Shaping a helical minibinder against a BLUF domain

A histidine on one strand of the target lies against a tyrosine and a phenylalanine of the starting binder, at the edge of a largely hydrophobic surface bordered by helices and an acidic loop. The target is a BLUF domain-containing protein from Gammaproteobacteria, and the binder is a 70-residue helical miniprotein. Every structure and every change in binding described here comes from computer prediction, with no laboratory measurement.

Target sequence: MHIIVYISEYTGRDEDIEADLADITQLAQINNVEAQITGLLFYHDRHFLQVIEAEQVTLANLMDVLAKDPRHKNIERIVDETIPARSFSDWHMASFNLSDDEPLVPEEIKKITELFKDNVSIASAGGDLLVGFYQSMLTKTL

Starting binder: MTRAERRFRRLVRRNGFFSDPRVIFIYFMYVIMRKIAKSLFKRSGDDEDLEDAYEEIDEYFEEMLDELEQ

Computed backbone of the complex, before any changes:
């Protein structure tokens, strides 16, 4: 099992982001089931953050496809490593426009925080602060 | 736009976005934390608790930016 986390720049127009996210998510949900790829895609302020998990060869092939997608550029891998097991088994792609007004539901919050908690490289890159904040909020509000 | 967001945008302009992708990752963590706070406190309607959470998030983000600029 392998994980890649990358940042990239959106090349489309601001008014097209919802349609582009919907298209990306729909195609990924179809293709990723067959390839056994799971992942998250976040969008904010002209940038994507993507987290993808699959077998190493599968991710290498996907990254070649992503490098040719004209909807983003300047792909920078933050994490690229072997992992003992995937963080989620049922999200072949979930996308989040972090700039919209849609609240996250509790299941989404839990899965996002578990991803950032369980990976050492993500945690040390800054994900541990998100987990610490979430745990602090649970203590104060419950 | 918050002080933390203005500082972030200044770092991107000064150094170029591609010189430190860790800055962009940390900004995503900041944005996700704010989204979680808004989602958690939307049901209660308690604007003071949300503003307190936002202030705490800004402090975390400033600390991370300080470490990157060392």
């Amino acid at each position: 099992m392998h994980i890649i986390v990358y940042i990239s720049e959106y090349t489309g127009r601001d008014e097209d982001i919802e349609a582009d996210l919907a298209d990306i998510t729909q195609l990924a949900q179809i293709n990723n089931v067959e390839a056994q790829i799971t992942g998250l895609l976040f969008y904010h302020d002209r940038h994507f953050l993507q987290v993808i998990e699959a077998e190493q060869v599968t991710l290498a092939n996907l990254m070649d496809v992503l490098a040719k997608d004209p909807r983003h550029k300047n792909i920078e891998r933050i994490v690229d490593e072997t992992i003992p097991a995937r963080s989620f088994s049922d999200w072949h792609m979930a996308s989040f426009n972090l700039s919209d007004d849609e609240p996250l539901v509790p299941e989404e919050i839990k899965k996002i925080t578990e991803l950032f908690k369980d990976n050492v490289s993500i945690a040390s890159a800054g994900g541990d602060l998100l987990v610490g904040f979430y745990q602090s909020m649970l203590t104060k509000t419950l | 736009m918050t002080r933390a967001e203005r500082r972030f945008r200044r770092l991107v302009r000064r150094n170029g976005f591609f010189s430190d992708p860790r800055v962009i990752f940390i900004y995503f963590m900041y944005v996700i934390m704010r989204k979680i706070a808004k989602s958690l406190f939307k049901r209660s309607g308690d604007d003071e608790d949300l503003e307190d959470a936002y202030e705490e998030i800004d402090e975390y983000f400033e600390e991370m930016l300080d470490e990157l600029e060392q």

The binder's second helix provides most of the initial interface, including Tyr27 and Phe28 beside that histidine, the target's His44. Each trial makes replacements in the template, meaning the best design so far, and is compared with it.

The first trial, Phe25Trp+Met29Leu+Met33Phe+Lys35Tyr, underperforms in silico. The larger Trp25 reaches the target's Val5, Phe116 and Ile122, but Leu29 retains only Phe116, and Phe33 moves off Phe133 toward Leu129. Tyr35 cannot make the lysine's salt bridge to the target's Asp100. Losing that charge pair may outweigh the new hydrophobic contacts, although the four effects cannot be separated. The starting design remains the template.

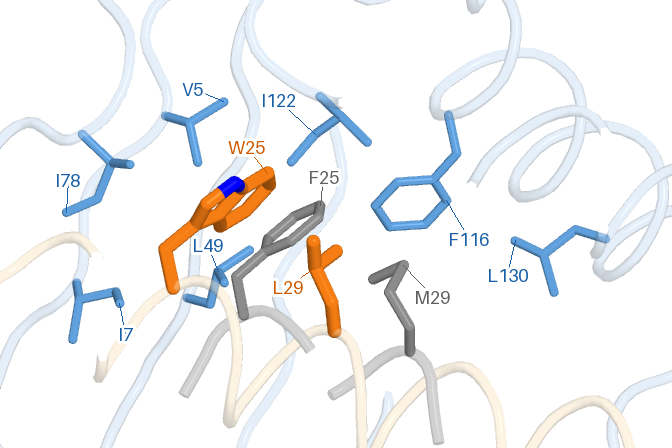
Phe25Trp and Met29Leu near the target's Leu49, Ile78 and Phe116, with old side chains gray, new ones orange and target residues blue. These views use one predicted model apiece and draw its polar contacts as dashes; some don't hold up in repeat predictions, and the text doesn't count them.

Pro21Ile+Leu40Ile is predicted to be tolerated, with no clear change. Ile21 adds the target's Ile78 to the proline's contact with Glu76, while Ile40 keeps Met137 but lets go of Ile109 and Tyr134. Gain and loss may simply cancel, and neither replacement is kept.

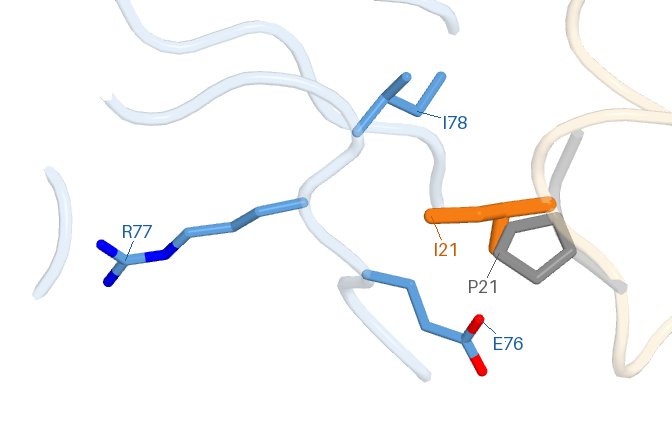
Pro21Ile beside the target's Glu76, Arg77 and Ile78.

With Ile24Arg+Val31Ala+Ile32Phe+Met33Arg, the modelled interaction gets stronger. Arg24 preserves the isoleucine's contacts with the target's Ile7 and His47 and adds a hydrogen bond to His47. Phe32 stays against the target's Phe42, Leu98 and Leu130, leaves Phe116, and extends to Leu104 and Ile112, as though this hollow has room for a ring. Ala31 and Arg33 keep their predecessors' partners. The hydrogen bond and fuller packing are both plausible contributors, and all four replacements enter the template.

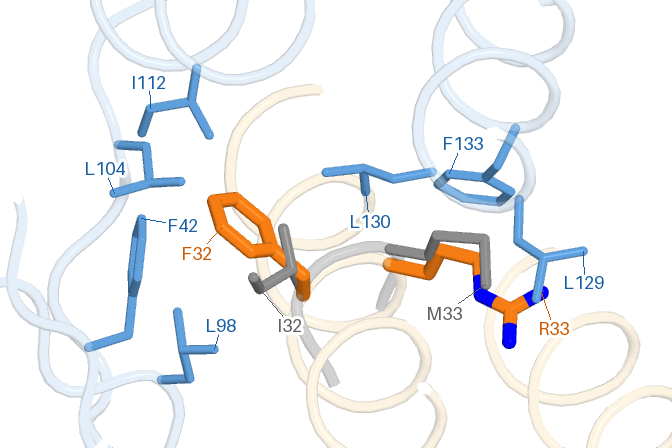
Ile32Phe and Met33Arg among the target's Phe42, Leu98, Leu104, Ile112, Leu130 and Phe133.

Phe28Lys+Leu40Ile+Lys42Ser+Glu56Asp is predicted to be severely damaging. No reliable bound arrangement emerges, so only the old contacts can guide us. The binder's Phe28 sits in a pocket formed by the target's Ile7, Phe42, Tyr43, His44, His47, Phe48 and Leu49, where a lysine would probably bury an unpaired charge. Shortening the binder's Glu56 could also strain its salt bridge to the target's Lys140.

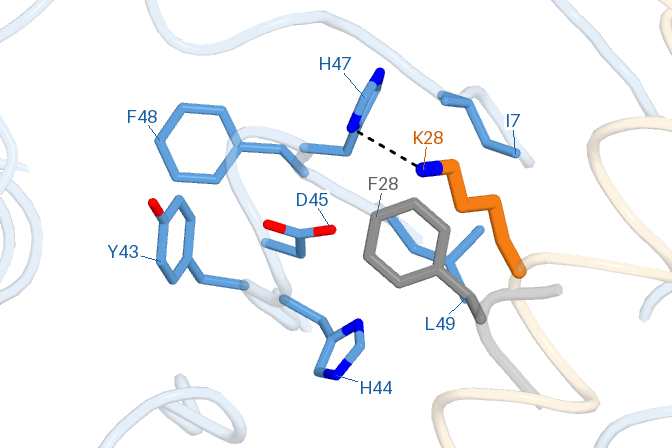
Phe28Lys with the target's Ile7, Tyr43, His44, His47, Phe48 and Leu49.

Pro21Ile+Leu40Ile, now made in the updated template, again leaves predicted binding about the same. Ile21 picks up the target's Ile7 alongside Glu76 and Ile78, and binder position 40 meets Met137 with either side chain. Extra bulk at the start of the second helix seems to buy little, and the template stays.

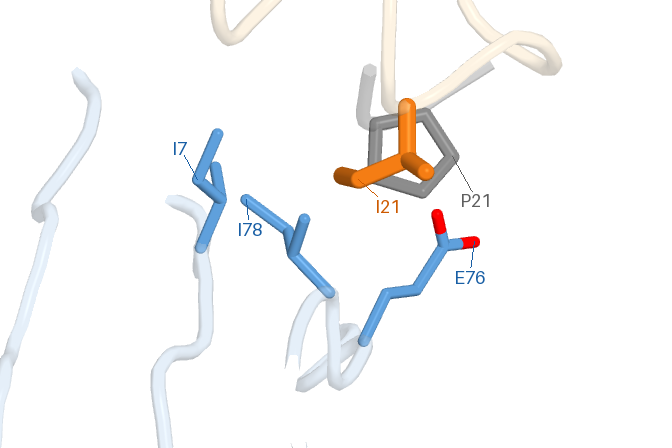
Pro21Ile against the target's Ile7, Glu76 and Ile78.

Phe25Tyr+Met29Leu outperforms the template in silico. The binder settles into a shifted pose, in which Tyr25 keeps the target's Leu49 and Ile78 but exchanges the stretch around Gly126 for Phe116 and Tyr134. Leu29 holds Phe116 and trades Leu130 for Tyr134 and Leu138, while the binder's Arg33 and Tyr60 gain the target's Met137. No hydrogen bond appears for the new hydroxyl, so a better fit against the target's helices is the likelier explanation. Met29Leu also featured in the first trial, so its worth may depend on its neighbours. Both replacements are carried forward.

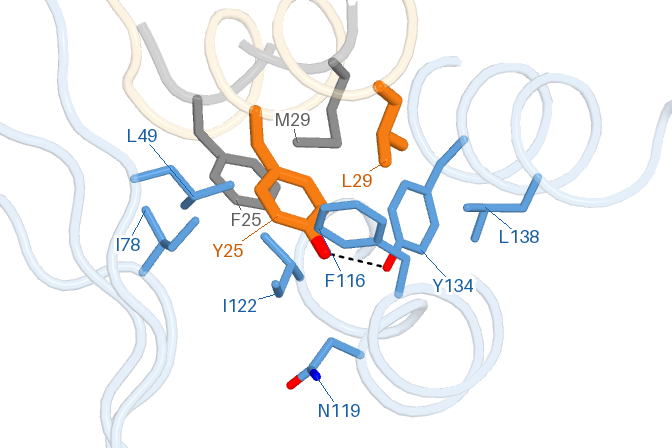
Phe25Tyr and Met29Leu with the target's Leu49, Ile78, Phe116, Tyr134 and Leu138.

Val23Ile+Phe32Ile is expected to hurt. Binder position 23 has no lasting contact before or after. In this template Phe32 spans the target's Leu98, Leu104, Ile112, Thr113 and Phe116, whereas the smaller isoleucine gains Phe42 but falls short of Leu104, Ile112 and Thr113. The binder's Arg24 also swaps its hydrogen bond to the target's His47 for a salt bridge to Asp45. An underfilled hollow is the natural suspect.

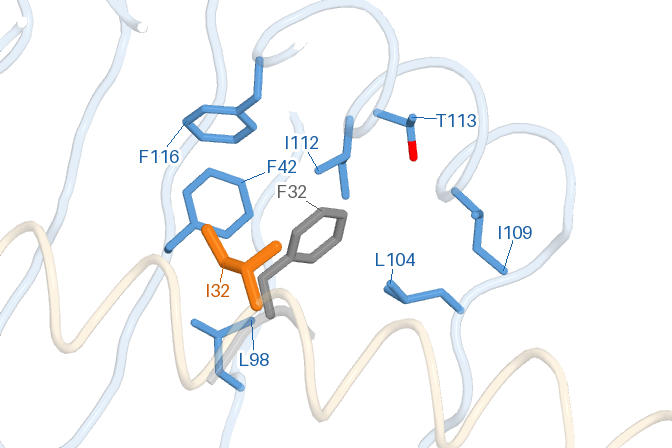
Phe32Ile among the target's Phe42, Leu98, Leu104, Ile112, Thr113 and Phe116.

For Phe32Ile+Phe41Tyr, the modelled interaction gets weaker. Tyr41 rests on the target's Met137, where the phenylalanine only grazed Leu142, and the pose moves. Ile32 gives up the same contacts as before, and the binder's Arg24 again loses its bond to the target's His47. The added contact at the helix end apparently cannot compensate.

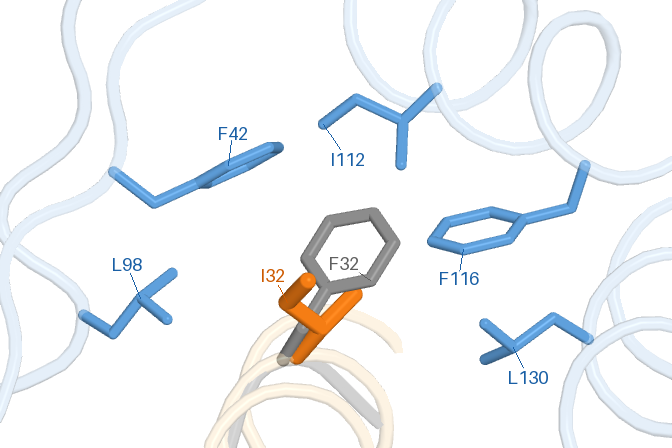
Phe32Ile near the target's Phe42, Leu98, Ile112 and Phe116, with the old binder superposed on the new pose.

Phe28Met+Phe32Ile is predicted to diminish binding. Met28 keeps the ring's partners on the target except Phe48, so a flexible hydrophobic chain can occupy that pocket. Ile32 once more withdraws from the target's Leu104, Ile112 and Thr113. Since the other variants carrying it fare similarly, the methionine's own cost is unclear.

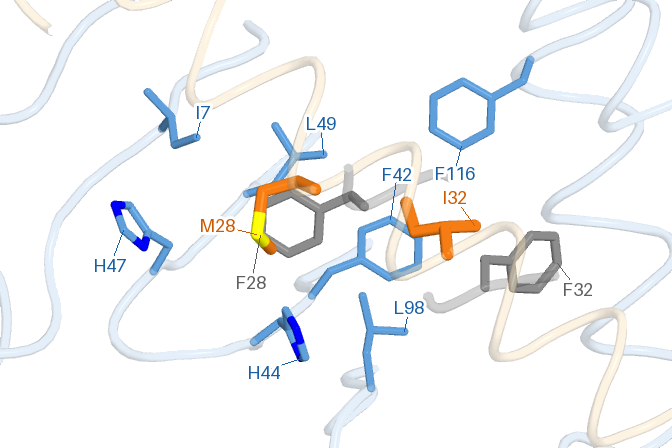
Phe28Met and Phe32Ile with the target's Ile7, Phe42, His44, His47, Leu49 and Leu98.

Arg22Leu+Val23Leu+Phe28Tyr+Lys35Gln underperforms badly in silico. The complex is too uncertain for new contacts to be read. Tyr28 would push a hydroxyl into a pocket that may have neither space nor a partner for it. Gln35 removes the charge with which the lysine pairs with the target's Asp100, amid hydrogen bonds to the backbone of Asn97, Asp100 and Glu102. Either could matter, as could disturbing the contact of the binder's Arg22 with the target's Ile78.

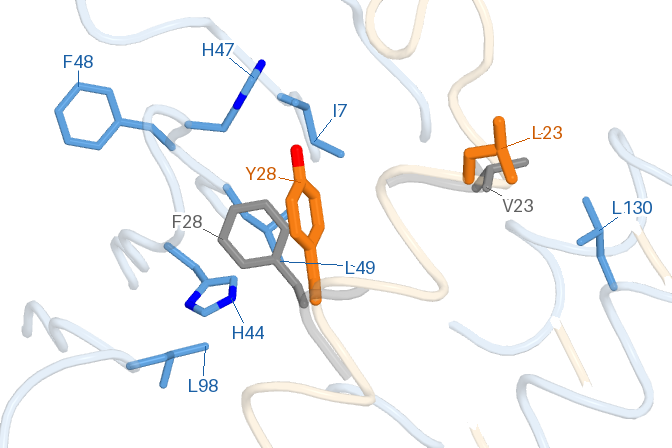
Phe28Tyr and Val23Leu with the target's Ile7, His44, His47, Phe48 and Leu49, the variant overlaid on the template's pose.

Glu5Gln+Leu29Lys+Met64Arg+Glu67Arg is expected to hurt a great deal. The pose changes, and Lys29 merely brushes the target's Gly127, abandoning Phe116, Tyr134 and Leu138. Gln5 loses the hydrogen bond to the target's His44. On the binder's third helix, both arginines leave the target's Leu129 and Phe133 patch. Positive charge seems a poor match for these nonpolar surfaces.

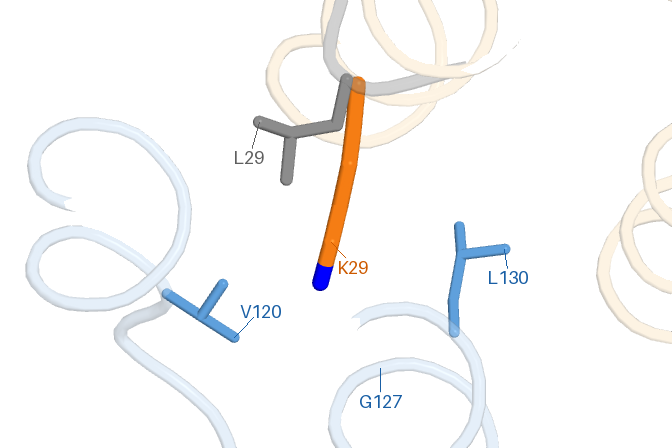
Leu29Lys near the target's Val120, Gly127 and Leu130, with the old binder superposed on the new pose.

With Glu5Asp+Pro21Val+Tyr60Ala+Met64Glu, the modelled interaction gets much weaker. Val21 adds the target's Ile7, but the shorter Asp5 no longer reaches His44. Ala60 forfeits the tyrosine's hydrogen bond to the target's Ser136 and its contact with Met137, and Glu64 leaves Phe133. The binder shifts, taking its Tyr25 and Leu29 off the target's Tyr134, which suggests that the third helix helps hold the second in place.

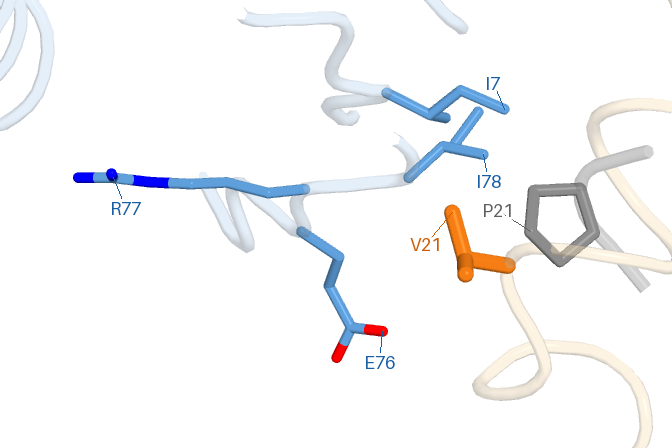
Pro21Val beside the target's Ile7, Glu76 and Ile78.

Arg24Tyr+Tyr25Glu+Lys35Ile+Glu67Arg is predicted to diminish binding sharply. No trustworthy pose is obtained. Judging from the template, Glu25 would place a carboxylate among the target's Leu49, Ile78 and Phe116, and Ile35 could form none of the lysine's polar bonds to the acidic loop. The arginine that bonds to the target's His47 is gone too, so no single cause stands out.

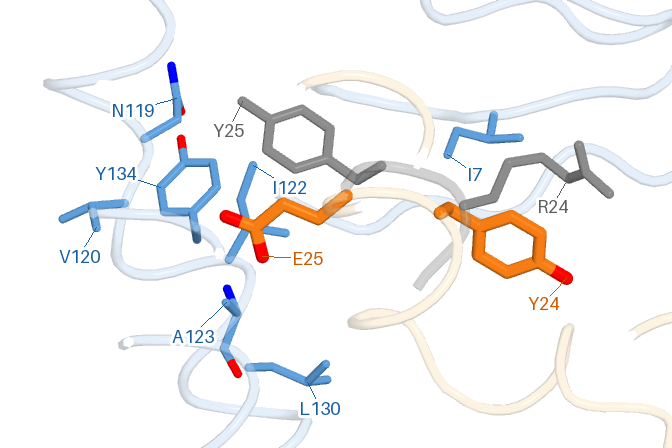
Tyr25Glu and Arg24Tyr with the target's Ile7, Ile122, Leu130 and Tyr134, the variant overlaid on the template's pose.

Arg9Lys+Leu29Val+Glu67Lys+Leu68Met is predicted to be highly damaging. Lys9 maintains the salt bridge to the target's Asp45, but the pose moves and the other three new side chains find no stable partner. Valine is shorter than leucine and less suited to a helix, and may be unable to reach the target's Phe116, Tyr134 and Leu138. The departure of binder positions 67 and 68 from the target's Leu129 could contribute as well.

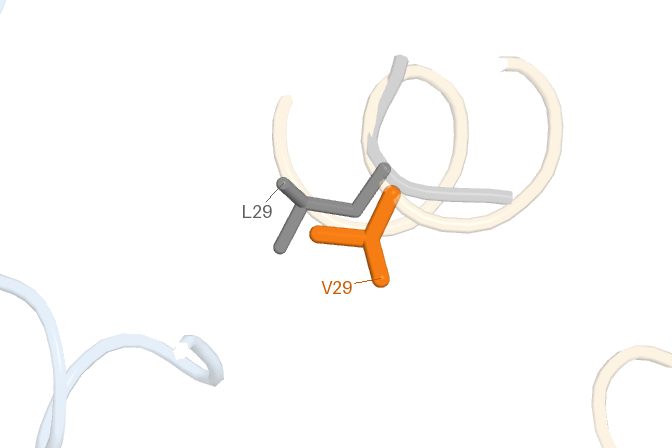
Leu29Val, with the old binder superposed on the new pose and no target residue near enough to draw.

Phe32Ile+Leu40Ile underperforms in silico. Ile40 lies against the target's Met137 instead of Leu142, and Ile32 again misses Leu104, Ile112 and Thr113. Leu40Ile was part of a neutral pair in earlier templates, whereas Phe32Ile accompanies a predicted loss with every partner tried. That points to the ring, though it is never changed alone.

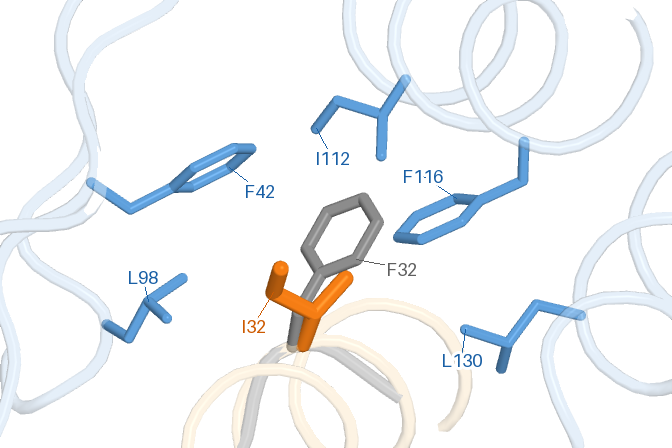
Phe32Ile near the target's Phe42, Leu98, Ile112 and Phe116, with the old binder superposed on the new pose.

Asp49Arg+Glu59Asp is expected to hurt. Neither original side chain, both on the binder's third helix, holds a steady contact, and Arg49 actually gains a hydrogen bond to the backbone of the target's Lys140. Yet the pose shifts, and the binder's Tyr25 and Leu29 lose the target's Tyr134. The local contacts do not explain why.

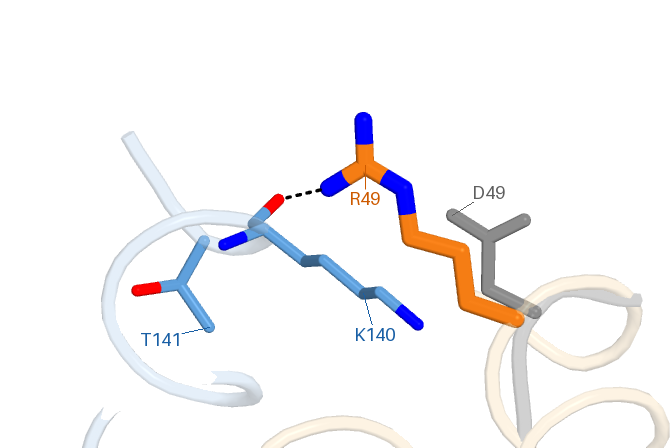
Asp49Arg near the target's Lys140 and Thr141, with the old binder superposed on the new pose.

The best design overall is the template from the sixth trial, carrying Ile24Arg+Phe25Tyr+Met29Leu+Val31Ala+Ile32Phe+Met33Arg. It far outperforms the starting binder in silico, and its interface is predicted with confidence.

Final binder: MTRAERRFRRLVRRNGFFSDPRVRYIYFLYAFRRKIAKSLFKRSGDDEDLEDAYEEIDEYFEEMLDELEQ

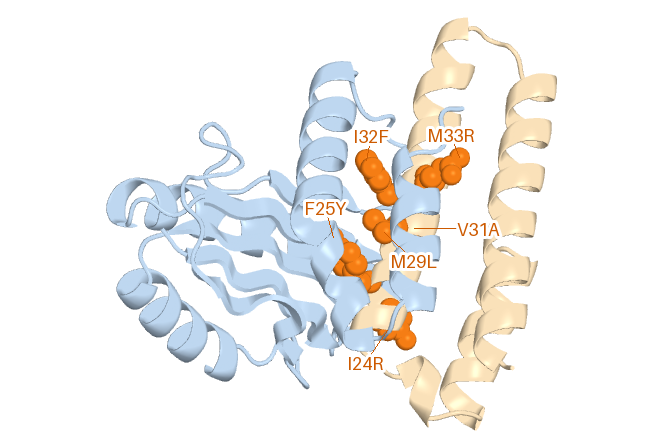
The whole final complex, target pale blue and binder pale orange, with side chains that differ from the start as orange spheres.

The predictions favor a hydrophobic stripe along the binder's second helix: Phe28 in the pocket beside the target's His44, Phe32 reaching Leu104 and Ile112, and Tyr25 with Leu29 against Phe116 and Tyr134. Around it they favor polar anchors, with the binder's Arg24 at the target's His47 and its Lys35 at the acidic loop around Asp100. On the third helix, Tyr60, Met64, Glu67 and Leu68 cover the target's helix from Leu129 to Met137 and appear worth keeping, while binder positions 21 and 40 seem more forgiving. Because the replacements come in groups, these preferences are inferences. The models argue against charge at binder positions 25, 28, 29 and 64, smaller branched side chains at 29 and 32, a hydroxyl at 28, and loss of the positive charge at 35.